# Mutating a helical minibinder against a Streptomyces ANTAR domain protein

An arginine sits midway along one helix of the target, with further arginines spaced before and after it. Their side chains offer a binder both positive tips for salt bridges and long carbon stems to lie against. Beside them are a short loop and a nonpolar patch. The target is an ANTAR domain-containing protein from Streptomyces, and the sequence shown may be just one domain of it.

Target sequence: MGADPAERTANPDVTGELRGAPPHAHRLEAETQAQMRAEITQLRQALSSRTVIGQAQGMLMALAACSADEAWDVLVEVSQRTNIKLREVAAALVAAAGGNELPASVRVPLRQSVRRVRNAG

Starting binder: MKLLILKAYLKNLKLDLGDTENILKEIEKANISEEEKKELIEYYSEEKKEIKEDMEETKKMIKEEEAQ

Here is the predicted structure of the unmutated complex.
Amino acid sequence: MGADPAERTANPDVTGELRGAPPHAHRLEAETQAQMRAEITQLRQALSSRTVIGQAQGMLMALAACSADEAWDVLVEVSQRTNIKLREVAAALVAAAGGNELPASVRVPLRQSVRRVRNAG
Amino acid sequence: MKLLILKAYLKNLKLDLGDTENILKEIEKANISEEEKKELIEYYSEEKKEIKEDMEETKKMIKEEEAQ
């Protein structure tokens, strides 16, 4: 029985997954200025998260000589094993390329996942 | 780039190796049963072997990248 990280650290991760408005141009004309700013902020945050995940995928493709899909699987596996959100795992990996040390909690699952992918090719 | 990423990964593997060697030392001193010690030593000895293999592969990739 593996550790169940949800029992002590469960926070709902709800806001970034919701889409408020229908297709982009649809019906924004009725929204208040505050609603428009909130939507822009949410979009900027979503785009920033995708950038760091893409950067981490590129790094993993280099580390494991693997496809972008395989790199995605590595990020998901590490996120699941650590109970750390996917974007935060990606950010830690990108920061490590800049000279920061990876936390040991991420470092070991990352090594094991990279090794598995390297051996599967 | 790829070379910088590979060198950073090698540095992290060296940290993992050092941590694993320290864990093996701590297992010998641990107040646990001899059966548990044997299981943990076997596990971390295999980890150590795997880390060394991954270091050699990463060094090989670094040399290949430097040759380009």

All structures and binding changes here are computed, and none has been confirmed by measurement.

The binder's first helix runs from the target's Met59, Ala62 and Leu63 toward its Arg107 and Arg111. The second helix faces the target's Arg111, Gln112, Arg115 and Arg118. Each candidate is made from, and compared with, the parent, meaning the best design so far.

## Candidate 1: E47L

Upon E47L, the complex with the target is predicted to form far less readily. In the parent, Glu47 on the second helix makes a salt bridge with the target's Arg111 and a hydrogen bond to its Gln112. Leucine can make neither, and the candidate has no reliable bound model. The likely lesson is that these polar partners need more than nonpolar bulk. Glu47 stays.

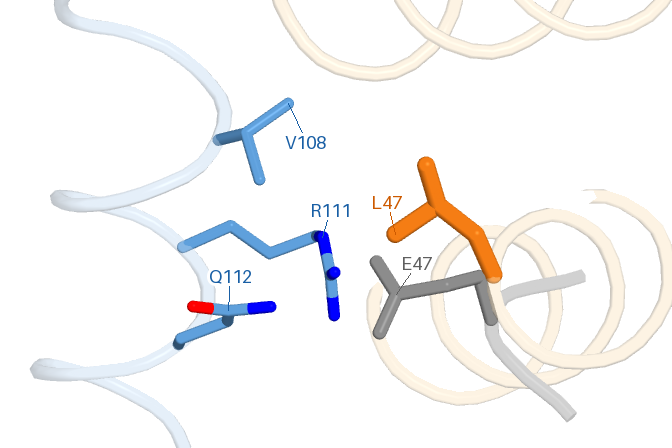
E47L beside the target's Val108, Arg111 and Gln112, with the old side chain in gray, the new one in orange and target residues in blue. The close-ups each come from a single predicted structure, whose polar contacts are dashed; the text goes by what most predictions agree on, which may be fewer bonds.

## Candidate 2: E57T

With E57T on the binder, predicted binding goes up. Glu57, on the second helix, rests against the target's Arg118 without forming a salt bridge, and the shorter, neutral threonine rests against the same residue. The contacts therefore do not explain the gain, though they suggest that this position can do without a charge. E57T is carried forward.

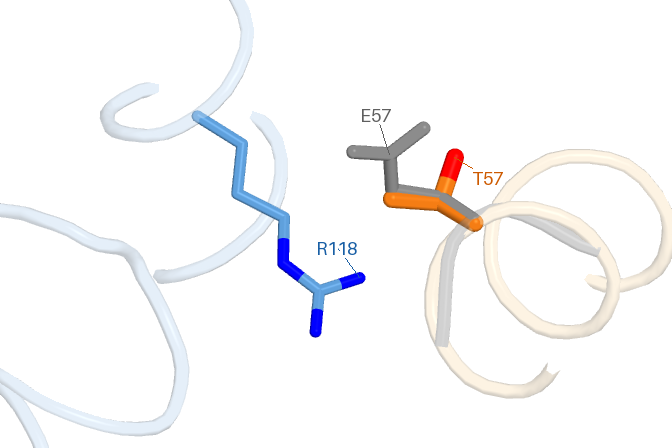
E57T next to the target's Arg118.

## Candidate 3: L13A

The L13A candidate is expected to bind much more weakly than the parent. The binder's Leu13 reaches from the first helix to lie against the target's Arg111. With alanine there, the binder cannot be placed on the target with confidence. A lone methyl group is probably too short to cover the arginine's stem, so Leu13 is retained.

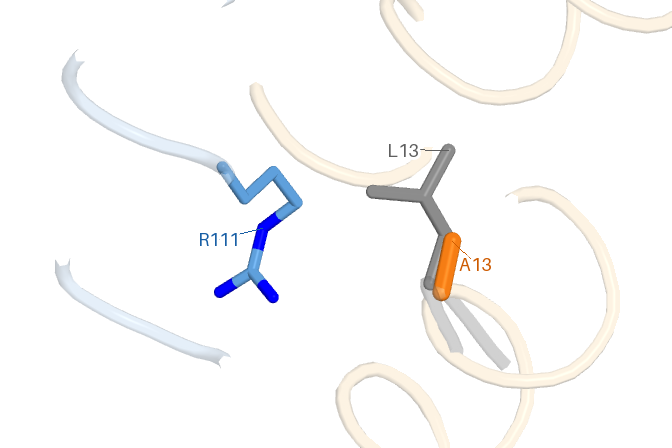
L13A and the target's Arg111.

## Candidate 4: T58V

What T58V does, in the prediction, is sharply reduce binding. Thr58, on the binder's second helix, forms a hydrogen bond with the target's Arg118. Valine has almost the same shape but carries a methyl in place of the hydroxyl, and no dependable complex emerges. Because size hardly changes, the loss points to a need for an oxygen that can accept a hydrogen bond. The parent keeps threonine.

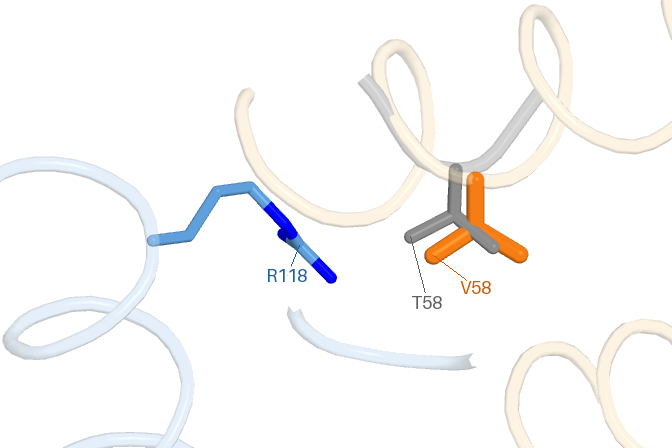
T58V facing the target's Arg118.

## Candidate 5: N12R and L13Y

The candidate carrying N12R and L13Y shows far poorer predicted binding. In the parent's first helix, Asn12 lies against the target's Arg107 and Leu13 against its Arg111. The candidate's binding mode is too uncertain to read. Arginine might be repelled by the positive surface, and tyrosine might crowd it, but this pair cannot separate the two effects. Neither mutation is kept.

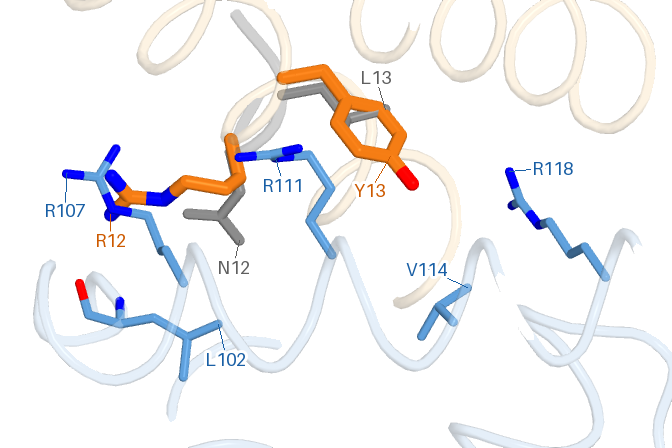
N12R and L13Y, overlaid on the parent's pose, with the target's Leu102, Arg107, Arg111, Val114 and Arg118.

## Candidate 6: A8P and D19V

With A8P and D19V together, the modelled complex forms less readily. The binder's Ala8 only grazes the target's Ala96, and proline just brushes Ala96 and Ala97. Further along the first helix, Asp19 has a salt bridge with the target's Arg107, whereas valine makes no lasting contact. The binder's Tyr9 also loses touch with the target's Val114.

Proline lacks the backbone NH that helices use for hydrogen bonding, so helix strain, the missing salt bridge or both could be responsible. Both mutations are dropped.

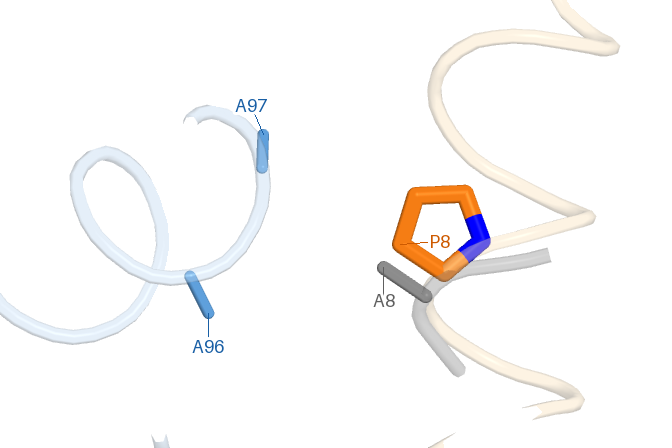
A8P near the target's Ala96 and Ala97.

## Candidate 7: N12Q

N12Q on the binder raises predicted binding over the parent. Asn12 simply rests against the target's Arg107. Glutamine preserves that contact, adds one with the target's Leu102, and hydrogen-bonds to the backbone of Asn100 and Leu102 in the target's loop.

Both side chains end in an amide, but glutamine is one methylene longer. That extra reach seems to bring the amide to the loop, where backbone groups are free to take partners. N12Q joins the parent.

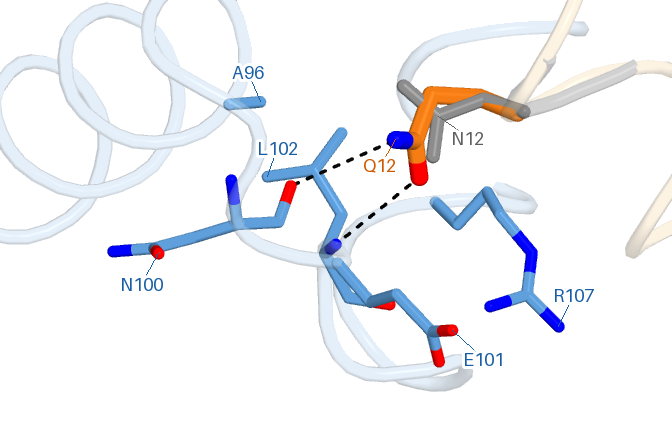
N12Q with the target's Ala96, Asn100, Glu101, Leu102 and Arg107, the old binder superimposed on the new pose.

## Candidate 8: L15A

The L15A candidate is predicted to bind more weakly than the parent. Leu15, on the first helix, touches the target's Glu101 and Arg107, while alanine holds on to neither. Nearby, the binder's Gln12 loses its hydrogen bond and packing with the target's Leu102, and the binder's Asp16 no longer nestles against Arg107.

New contacts appear farther away, from the binder's Leu6 to the target's Leu63 and from the binder's Asp54 backbone to the target's Arg118, but apparently do not compensate. Leucine seems to brace its neighbours as well as making its own contacts, and it stays.

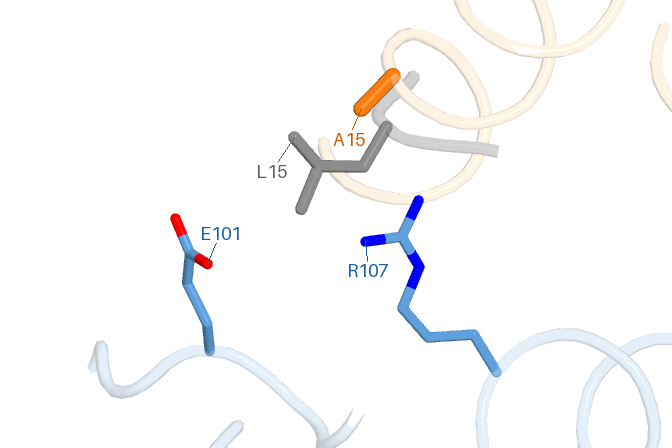
L15A alongside the target's Glu101 and Arg107.

## Candidate 9: D54E

The computed effect of D54E is a large drop in binding. Asp54, on the second helix, lies against the target's Arg115 and forms a salt bridge with it. Glutamate keeps both interactions, touches the target's Arg111 and adds a salt bridge with its Arg118. The binder's Glu50 also gains a salt bridge with Arg111.

However, the binder's Thr58 loses its hydrogen bond to Arg118, and its Tyr9 parts from the target's Val114. The longer acid may pull the arginines out of a better arrangement, a reminder that additional salt bridges need not improve a design. Asp54 remains.

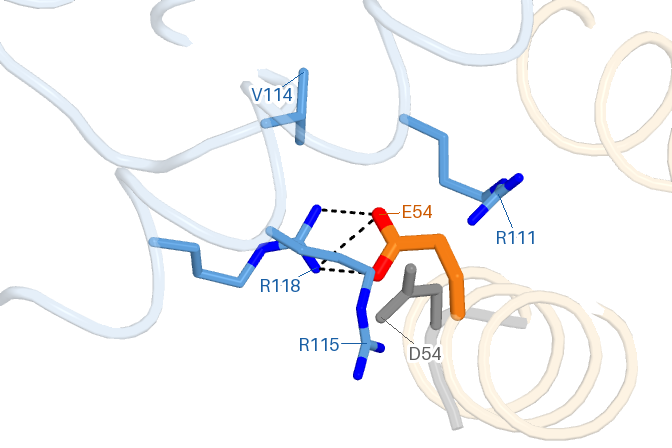
D54E among the target's Arg111, Val114, Arg115 and Arg118.

## Candidate 10: T58E

The T58E candidate shows essentially unchanged predicted binding. The hydrogen bond from the binder's Thr58 to the target's Arg118 becomes a salt bridge, while the binder's Thr57 loses contact with that arginine. Taken with T58V, this suggests that position 58 needs an oxygen for Arg118, whether neutral or charged. With no clear gain, the parent keeps Thr58.

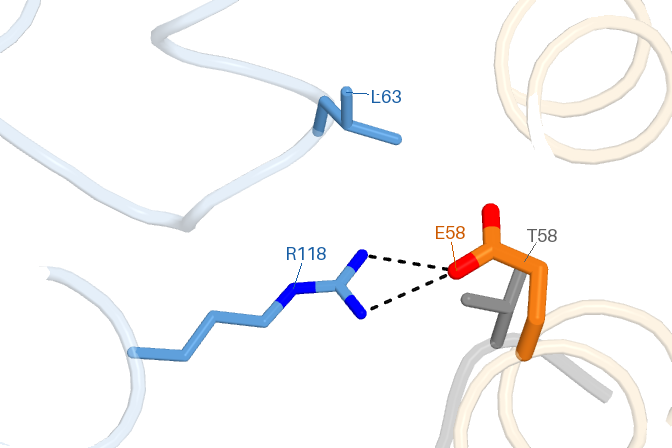
T58E with the target's Leu63 and Arg118.

## Candidate 11: I5M

Upon I5M, the complex is predicted to form less readily. Ile5, early in the binder's first helix, sits against the target's Met59 and Leu63. Methionine keeps only the Met59 contact, although the binder's Leu6 now meets Leu63. Both side chains are nonpolar, so shape is the probable difference, with branched isoleucine fitting the patch better than a flexible, unbranched chain. I5M is set aside.

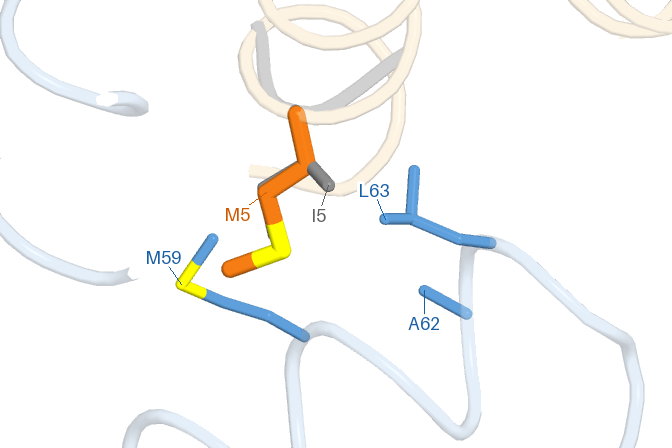
I5M at the target's Met59, Ala62 and Leu63.

## Candidate 12: D54N

With D54N on the binder, predicted binding falls steeply. Asparagine is close to aspartate in size but lacks the charge for the salt bridge to the target's Arg115, and the candidate yields no trustworthy bound structure. Glutamate keeps the charge and changes the length, asparagine does the reverse, and both fare badly. Position 54 appears to need a short acid specifically, so aspartate is retained.

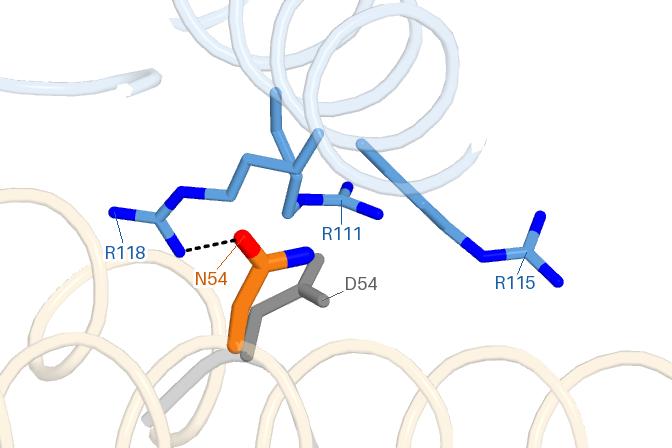
D54N near the target's Arg111, Arg115 and Arg118.

## Candidate 13: K11F

The K11F candidate is expected to bind more strongly than the parent. Lys11, on the first helix, makes only glancing contact with the target's Gly99. Phenylalanine instead settles against Glu101 in the same loop. A lysine might seem the natural partner for glutamate, but it makes no such salt bridge here, and the ring probably helps by covering the glutamate's carbon stem. K11F is carried forward.

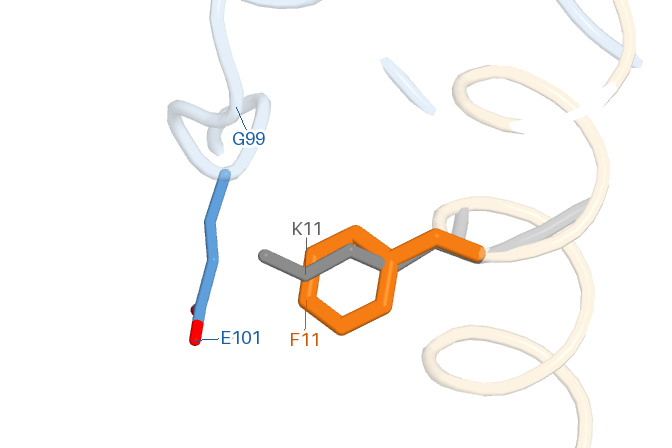
K11F by the target's Gly99 and Glu101.

## Candidate 14: L13Y

What L13Y does on its own is greatly reduce predicted binding. Once tyrosine replaces the leucine that lies against the target's Arg111, the binder has no well-defined position on the target. This mutation alone could thus account for candidate 5, leaving the effect of N12R unknown. Alanine is presumably too small here and tyrosine too bulky or too polar. Leu13 stays.

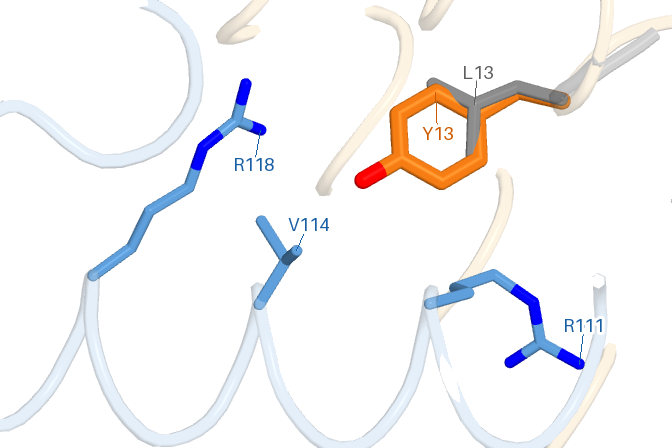
L13Y, overlaid on the parent's pose, with the target's Arg111, Val114 and Arg118.

## Candidate 15: Q12S

The Q12S candidate shows much poorer computed binding. The binder's Gln12 hydrogen-bonds to the backbone of the target's Asn100 and Leu102, whereas serine makes neither bond and only skims Leu102 and Arg107. The binder's Leu15 leaves the target's Glu101, and its Asp16 stops lying against Arg107.

The first helix seems to shift, as the binder's Ile5, Ala8 and Tyr9 pick up the target's Ala97, Ala96 and Leu110, respectively. Like asparagine, serine is polar but apparently too short to reach the loop backbone. Gln12 is kept.

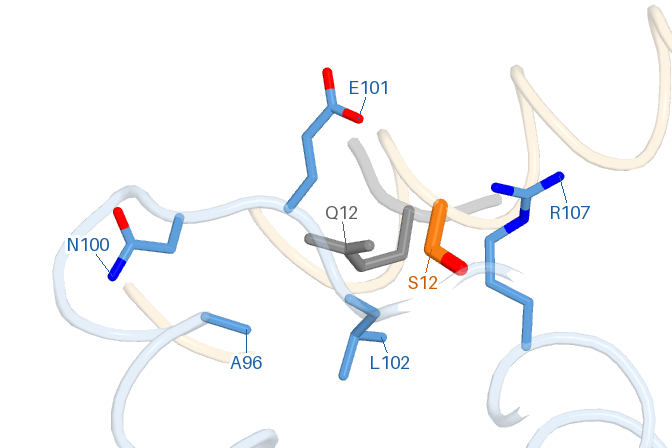
Q12S with the target's Ala96, Asn100, Glu101, Leu102 and Arg107.

## Candidate 16: E50N

After E50N, the modelled complex forms more readily. Glu50, on the second helix, leans on the target's Arg115 and makes a salt bridge with it. Asparagine stays against Arg115 and trades the salt bridge for hydrogen bonds from its side chain and backbone. The backbone of the binder's Asp54 also gains a hydrogen bond to the target's Arg118.

The binder's Glu53 and Asp54 already offer negative charge to Arg115, so a compact neutral partner may serve better than another acid. E50N enters the parent.

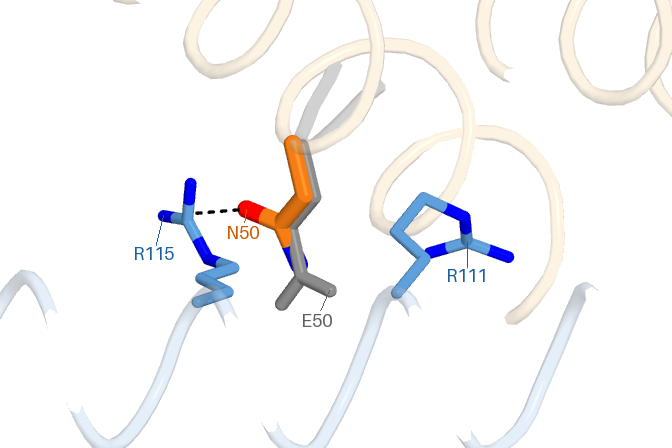
E50N beside the target's Arg111 and Arg115.

## Candidate 17: L40K and K48R

With L40K and K48R on the binder, predicted binding goes up. Both positions lie on the second helix, and neither has a persistent contact with the target before or after mutation. The contacts leave the gain unexplained, and it cannot be assigned to either mutation alone. Both are kept.

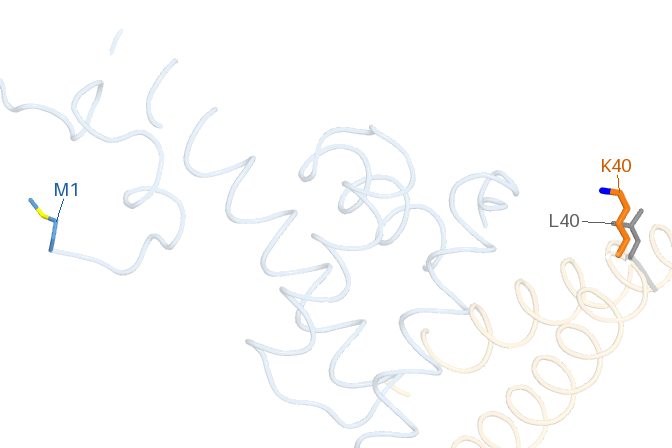
L40K shown with the target's Met1.

## The resulting design

Candidate 17 is the best design overall, combining K11F, N12Q, L40K, K48R, E50N and E57T. It is predicted to bind far better than the starting binder, and its interface is modelled with confidence. That model also shows a hydrogen bond from the binder's Tyr43 to the target's Gln112.

Final binder: MKLLILKAYLFQLKLDLGDTENILKEIEKANISEEEKKEKIEYYSEERKNIKEDMETTKKMIKEEEAQ

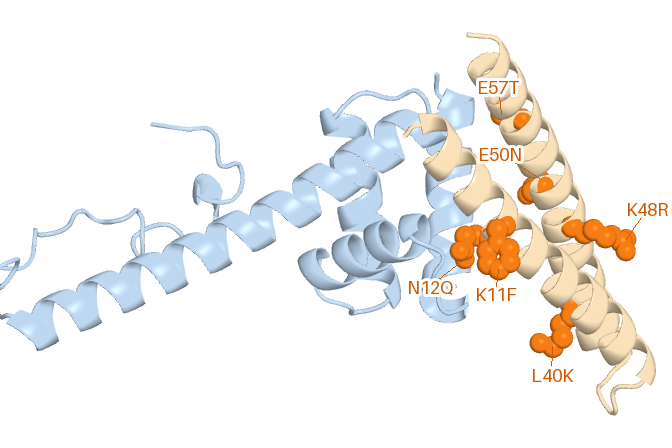
The whole final complex, with the target in pale blue, the binder in pale orange and side chains that differ from the start as orange spheres.

## What this target wants from a binder

The predictions favor a binder that meets the target's arginines with well-placed oxygens and fitted nonpolar side chains. Around the target's Arg111, that means leucine at binder position 13 and glutamate at 47. The target's Arg115 is best served by aspartate at 54, with neutral asparagine at 50. For the target's Arg118, threonine is preferred over glutamate at 57, and either works at 58. The binder's Asp16 and Asp19 pair with the target's Arg107, though neither is tested alone.

At the target's loop, the predictions favor glutamine at binder position 12 to reach the backbone, flanked by phenylalanine at 11 and leucine at 15 against the target's Glu101. At the target's Met59 and Leu63, they prefer isoleucine to methionine at position 5.

They argue against shortening the binder's side chains at 12, 13 or 15, placing tyrosine at 13, making 47 or 58 nonpolar, and lengthening or neutralizing the acid at 54. On this positive surface, the reach and position of each side chain appear to matter more than simply adding salt bridges.